# Substitutions in a nanobody against an Acinetobacter HTH araC/xylS-type domain-containing protein

Target sequence: MDFIELRLDYLHQHPADQSSLQQLAERVNLTERTLARYSQKELGMSLHEWRQRLKVMQAMSLLNAAHSVESIAFDLGYANASAFINMFKRWMGSTPDQFRKRYTVNE

Starting nanobody, numbered sequentially like the target: QVQLQESGGGLVMTGGSLRLSCAVSGRTFSTFVMAWFRQAPGKEREFVSGMFWRVDFTYSADSVKDRFTISRDKTKNTVYLQMNSLKPEDTAVYYCAAASGLNIEPNKRPSGMDYWGQGTQVTVSS

Predicted structure:
């Protein structure tokens, strides 16, 4: 089992985790630079970028479960709804409300 | 880095059913979206159905959404396309594809996919 895989599983199970790259590196006895290099090699992208994609996917699940945009932003560790909306739109091409209206089956 | 292999194609009568499988291997951590496309003779490759790998969320082309269901086996790296009520116009080569991009509309185009399988033929006879 790849030790990077174990770390990625943890982040997947804890979407509100706000650990910095430094804190994550310390937990596995690596420097930030080394963890960033491993992440790029194993994921094909930065760990930060990978974590953002996980948050978007978690947001999609919560939108489908009819949670409010404000509550989702809070649950994912955003300071306010506007910050979450900007992030979501960057990755999904639409706001959370537009996405819910267009793609979810729970109307 | 990611290999996709389709199976399950074949000949089926109008009104019949068929289940396609797509085995996913390699560096799967970078894959966030899986999709099925198809290409009928003389036509361009078109989107059929897509899903997000790590959440239970799917989307399909309007022409098939009541008849085709994309799914995955959580214990395997395998994606399925259950095709019901098949029609002659569903005759095509079906391709499994994968992408790291999350925006649904670009992912409904072949250019939005990063990896492709070799395809499996589905033929629906009258």
């Amino acid at each position: 089992m790849d030790f990077i895989e174990l770390r990625l599983d943890y982040l997947h199970q804890h979407p509100a985790d706000q650990s910095s790259l430094q804190q994550l590196a310390e937990r596995v006895n690596l420097t930030e630079r080394t963890l960033a290099r491993y992440s790029q090699k194993e994921l094909g992208m930065s760990l930060h970028e990978w974590r953002q994609r996980l948050k978007v996917m978690q947001a999609m699940s919560l939108l489908n479960a009819a949670h409010s945009v404000e509550s989702i932003a809070f649950d994912l560790g955003y300071a306010n709804a506007s910050a979450f909306i900007n992030m979501f739109k960057r990755w999904m091409g639409s706001t959370p409300d537009q996405f819910r209206k267009r793609y979810t089956v729970n109307e | 880095q990611v290999q996709l292999q389709e199976s399950g194609g074949g000949l089926v009568m109008t009104g019949g059913s068929l289940r396609l499988s797509c085995a996913v291997s390699g560096r799967t951590f970078s894959t966030f979206v899986m999709a099925w496309f198809r290409q009928a003779p003389g036509k361009e490759r078109e989107f059929v159905s897509g899903m997000f790998w790590r959440v239970d969320f799917t989307y399909s082309a309007d022409s098939v959404k009541d008849r085709f269901t994309i799914s995955r086996d959580k214990t395997k790296n395998t994606v399925y396309l259950q095709m019901n009520s098949l029609k002659p116009e569903d005759t095509a080569v079906y391709y499994c594809a994968a992408a790291s991009g999350l925006n649904i509309e670009p992912n409904k185009r072949p250019s939005g996919m990063d990896y492709w399988g070799q395809g499996t033929q589905v033929t629906v006879s009258s």

All structures and binding outcomes here were computed, and none was checked by experiment.

## Phe57Lys + Ser100Asn

With Phe57Lys + Ser100Asn in place, predicted binding was far weaker than for the parent sequence. Phe57 in CDR2 had rested against target Phe99 and Tyr103, while Ser100 in CDR3 grazed target Arg53. The mutant could not be placed reliably. Lysine may suit that aromatic patch poorly, but neither substitution was tested alone.

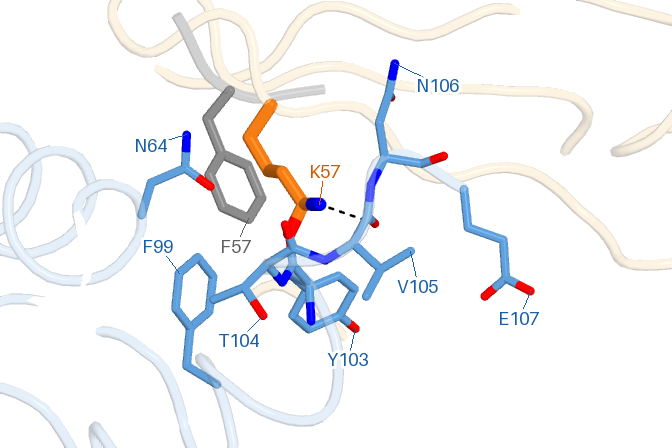
Phe57Lys near target Phe99 and Tyr103, with the old side chain gray, the new one orange and target residues blue. The close-ups each come from a single predicted structure, whose polar contacts are dashed; the text counts only contacts that most of the models share.

## Asn103Asp

After Asn103Asp, the binder was predicted to hold the target about as tightly as the parent sequence did. This CDR3 residue stayed against target Met92 and added a backbone hydrogen bond to target Trp91. Gains and losses elsewhere may have cancelled, and the substitution was set aside.

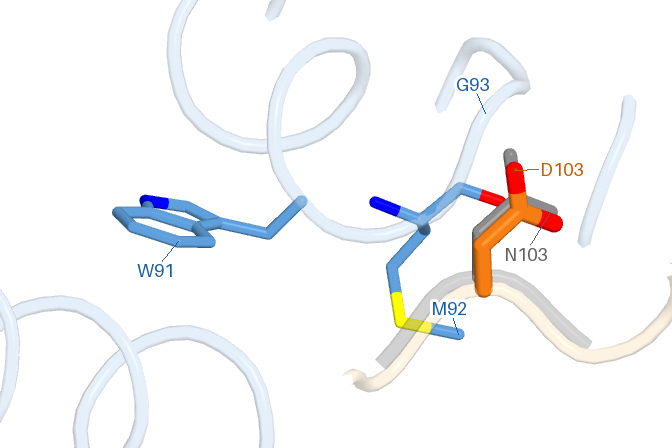
Asn103Asp beside target Trp91 and Met92.

## Ser30Trp + Asp56Gly

The binder bearing Ser30Trp + Asp56Gly outperformed the parent sequence in predicted binding. Ser30 in CDR1 had only brushed target Leu43 and Met45, whereas tryptophan lay against both and Gly44, plausibly burying more nonpolar surface. CDR2 position 56 made no lasting contact before or after. Their contributions were not separated, and both were kept.

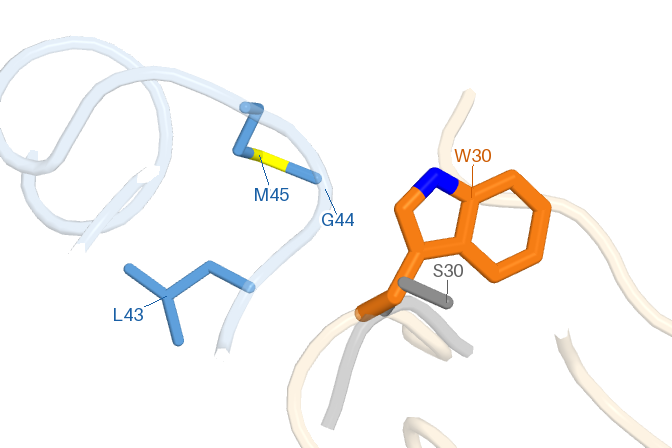
Ser30Trp beside target Leu43, Gly44 and Met45.

## Val55Ile

In the predictions, Val55Ile appeared to boost binding. Valine in CDR2 had touched target Met57, and the larger isoleucine also reached Met60, probably filling this hydrophobic surface better. Binder Arg54 gained a salt bridge to target Glu5, while binder Trp30 left target Leu43 and met Glu5. This mutant became the parent sequence.

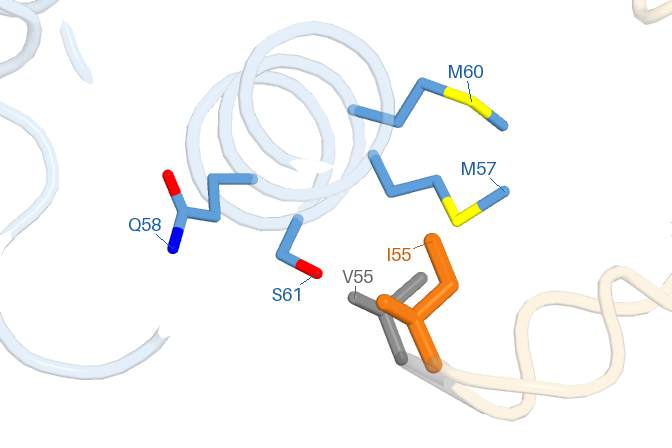
Val55Ile beside target Met57 and Met60.

## Phe29Leu + Asn103Asp

Phe29Leu + Asn103Asp produced a tighter predicted binder than the parent sequence. CDR1 position 29 had no stable contact with either side chain, and position 103 remained against target Met92. Binder Phe52 gained contact with that methionine, and binder Arg54 with target His12. Asn103Asp had been neutral in an earlier background, so the source of the gain was uncertain. Both substitutions were carried forward.

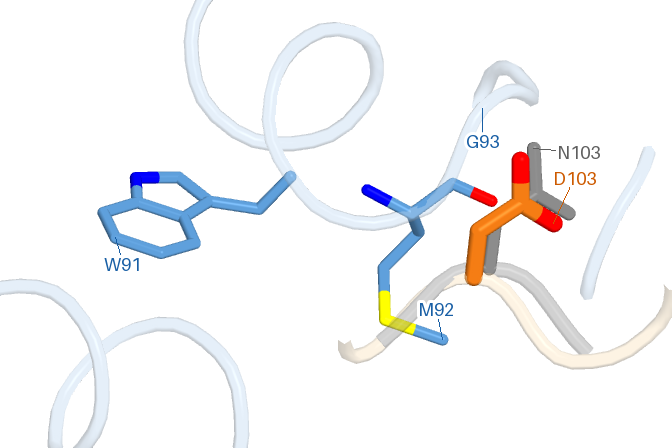
Asn103Asp next to target Trp91 and Met92.

## Arg54Tyr

Set against the parent sequence, Arg54Tyr gave weaker predicted binding. Arg54 in CDR2 had formed salt bridges with target Glu5 and Asp9 while lying against His12, Leu54 and Met57. Tyrosine hydrogen-bonded to His12 and still touched Leu54, but being uncharged it lost both salt bridges, the likely cost. Arginine stayed.

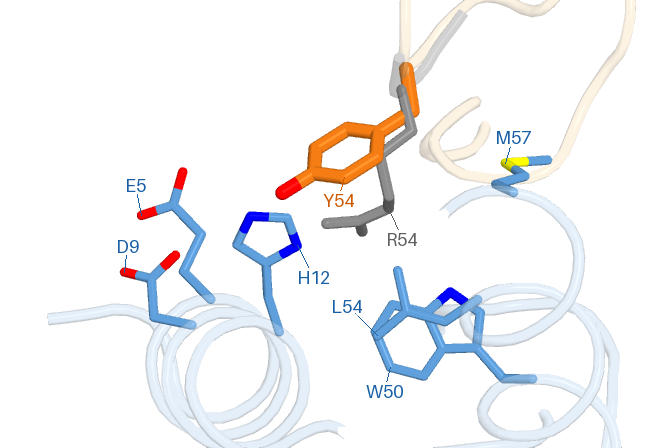
Arg54Tyr among target Glu5, Asp9, His12 and Leu54.

## Arg54Thr + Asp103Gly

With Arg54Thr + Asp103Gly in place, modelled binding fell below that of the parent sequence. The short, neutral threonine kept only target His12, and glycine had little contact with target Met92, where aspartate had rested. Either loss could have mattered, and neither substitution was kept.

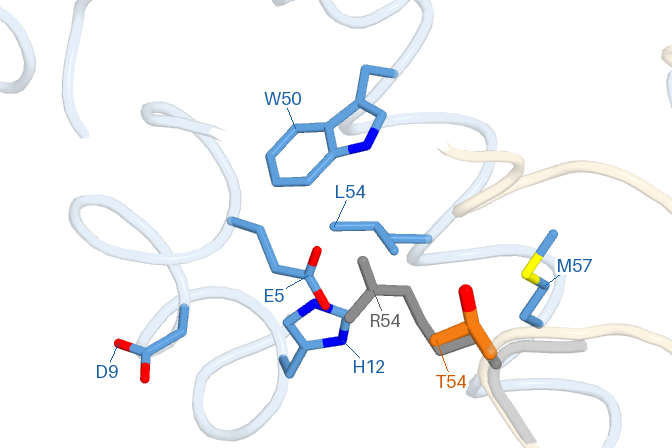
Arg54Thr near target Glu5, Asp9 and His12.

## Arg54Tyr + Arg109Thr

After Arg54Tyr + Arg109Thr, the binder was expected to grip more loosely than the parent sequence. Tyrosine retained target His12, Leu54 and Met57 but neither salt bridge. CDR3 position 109 formed no persistent contact either way, so the rejected mutant resembled Arg54Tyr alone.

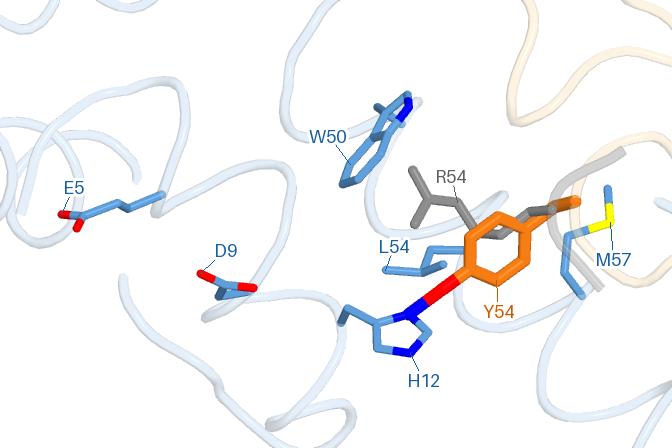
Arg54Tyr near target Glu5, Asp9, His12 and Met57.

## Arg54Tyr + Lys108Met

The binder bearing Arg54Tyr + Lys108Met fell far short of the parent sequence in predicted binding and was discarded. The salt bridges to target Glu5 and Asp9 were again missing. Neither lysine nor methionine at CDR3 position 108 steadily touched the target, so the contacts did not explain why the drop exceeded that of Arg54Tyr alone.

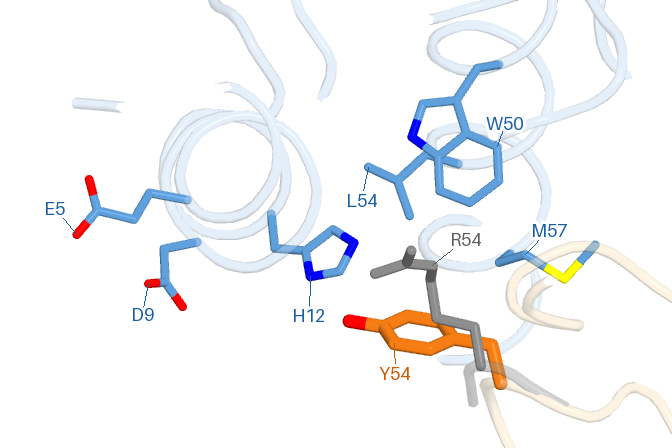
Arg54Tyr with target Glu5, Asp9, His12 and Leu54.

## Arg54Tyr + Pro110Ala

As modelled, Arg54Tyr + Pro110Ala appeared to compromise binding. CDR3 position 110 made no regular contact before or after, and tyrosine again traded the salt bridges for a hydrogen bond to target His12. Binder Trp30 picked up target His12 and Trp50, apparently without compensating. The parent sequence stood.

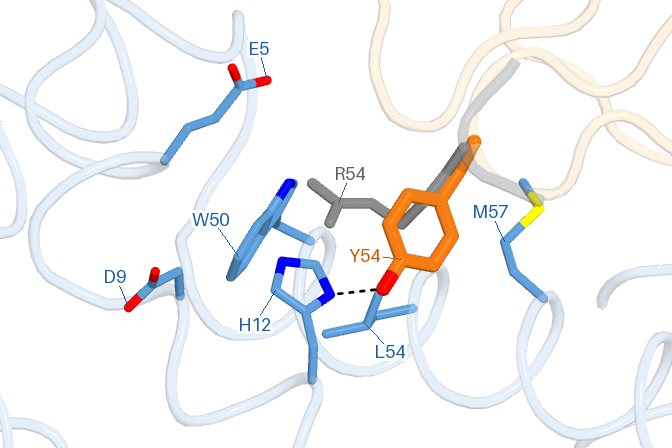
Arg54Tyr beside target Glu5, Asp9 and His12.

## Trp30Gly + Thr31Val

Trp30Gly + Thr31Val yielded a looser predicted binder than the parent sequence and was dropped. Glycine gave up tryptophan's contact with target Glu5 and only skimmed Leu43 and Met45. Thr31 in CDR1 had leaned on target Arg53 and hydrogen-bonded to it through the backbone; valine did neither. Binder Arg54 also lost its Glu5 salt bridge, suggesting that CDR1 helps seat CDR2.

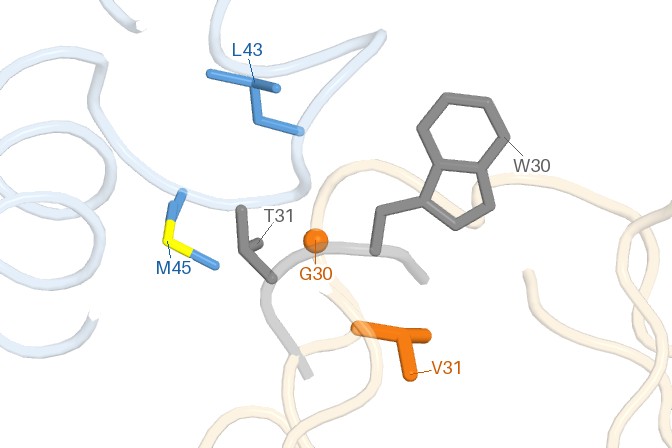
Trp30Gly + Thr31Val near target Leu43 and Met45, with the old binder laid onto the new pose.

## Trp30Arg

Compared with the parent sequence, Trp30Arg was far weaker in predicted binding. Tryptophan had lain against target Glu5, which might seem a natural partner for arginine, yet no dependable pose emerged. The position may need a broad ring more than a charge, so tryptophan remained.

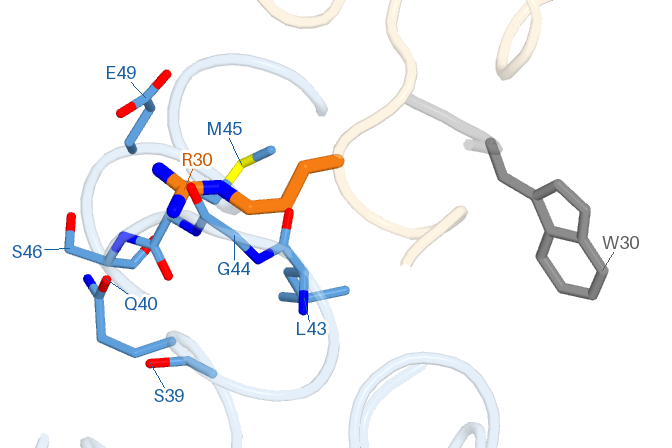
Trp30Arg near target Leu43, Gly44 and Met45, with the mutant laid onto the parent sequence's pose.

## Trp53Val

With Trp53Val in place, computed binding was weaker than for the parent sequence. Neither side chain at this CDR2 position consistently touched the target, but binder Thr31 lost its hold on target Arg53, and binder Arg27 left target Glu42. The tryptophan, which was retained, may brace the neighboring CDR1 loop.

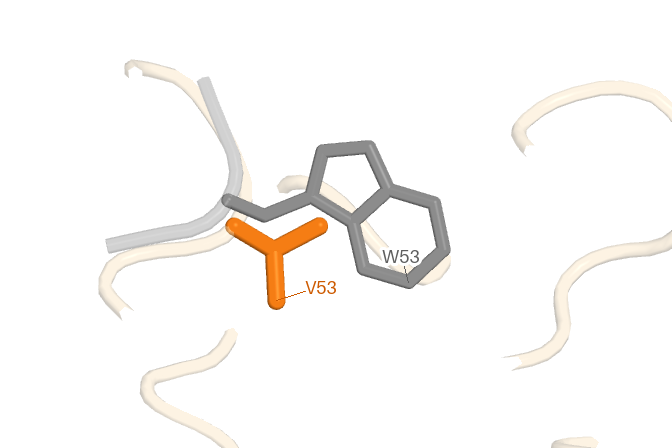
Trp53Val, with no target residue close enough to be drawn.

## Arg54Asn + Asp103Gly

After Arg54Asn + Asp103Gly, the predicted hold on the target was looser than that of the parent sequence. Asparagine touched only target Met57, lacking arginine's reach and charge, and glycine again largely withdrew from target Met92. Both losses may have contributed, and the pair was rejected.

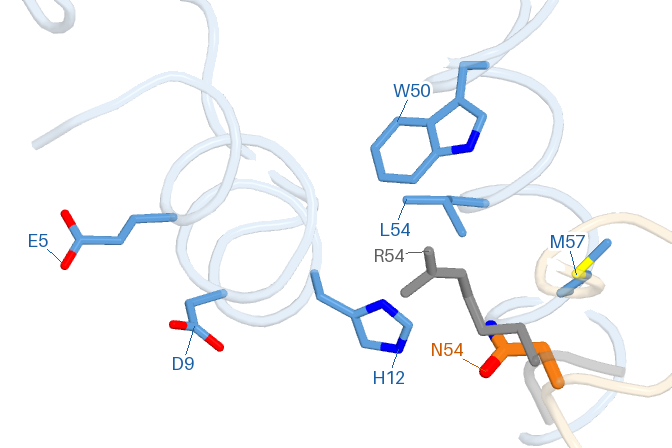
Arg54Asn near target Glu5, Asp9 and Met57.

## Thr31Ile + Phe57Trp

The binder bearing Thr31Ile + Phe57Trp greatly underperformed the parent sequence in predicted binding. Isoleucine lost threonine's contacts with target Arg53. Tryptophan kept phenylalanine's partners, target Met60, Phe99 and Tyr103, and added Thr104, but the pose moved and binder Arg54 lost target Glu5 and His12. Either bulkier side chain could have forced the shift, and neither was adopted.

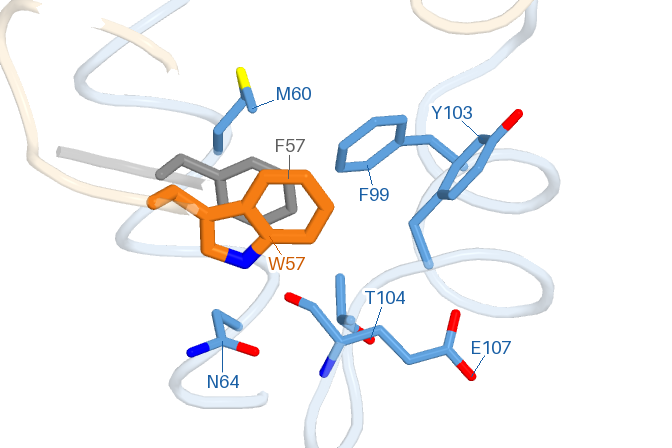
Phe57Trp among target Met60, Phe99, Tyr103 and Thr104.

## Phe57Tyr

In the predictions, Phe57Tyr appeared to be neutral. Tyrosine stayed against target Met60 and hydrogen-bonded to the backbone of target Tyr103, but gave up the packing against Phe99 and Tyr103. The exchange seemed roughly even, and phenylalanine was kept.

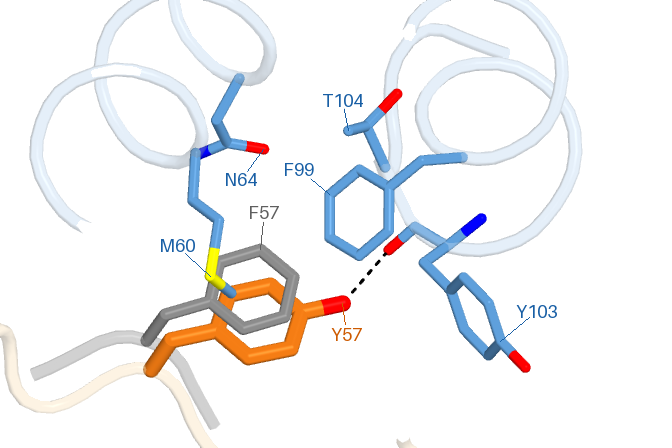
Phe57Tyr beside target Met60, Phe99 and Tyr103.

## The final design and what the target wants

The best design carried Phe29Leu + Ser30Trp + Val55Ile + Asp56Gly + Asn103Asp. Its predicted binding was far better than the starting nanobody's, and its interface was modelled with confidence.

Final sequence: QVQLQESGGGLVMTGGSLRLSCAVSGRTLWTFVMAWFRQAPGKEREFVSGMFWRIGFTYSADSVKDRFTISRDKTKNTVYLQMNSLKPEDTAVYYCAAASGLDIEPNKRPSGMDYWGQGTQVTVSS

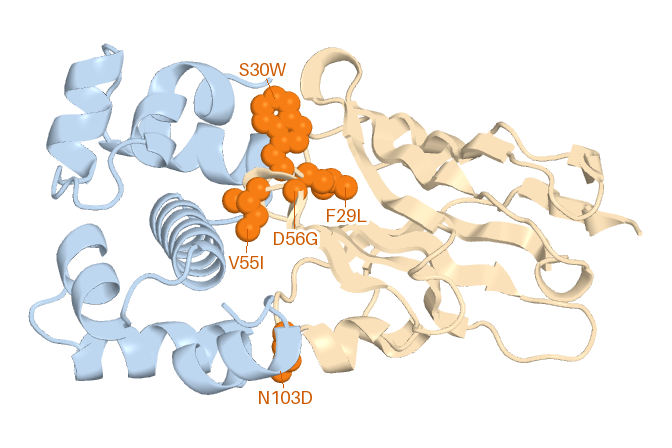
The final complex, with the target pale blue, the binder pale orange and side chains that differ from the start as orange spheres.

The predictions favored hydrophobic coverage of the target's methionines and aromatic rings. Binder Ile55 covered target Met57 and Met60, while position 57 accepted phenylalanine or tyrosine beside target Met60 and Tyr103. Binder Phe52, Leu102 and Ile104 extended this coverage toward target Trp91 and Met92, and binder Glu105 paired with target Arg102, although these four were never varied.

Binder position 54 was best served by a long, positive arginine reaching target Glu5 and Asp9. In CDR1, the predictions preferred tryptophan at 30 and threonine at 31, the latter against target Arg53. They argued against neutral replacements for binder Arg54, arginine at 30, and shrinking binder Trp53 despite its lack of steady contact. Lysine or tryptophan at 57, glycine at 30 or 103, and valine or isoleucine at 31 also fared poorly, though only in combination with other substitutions.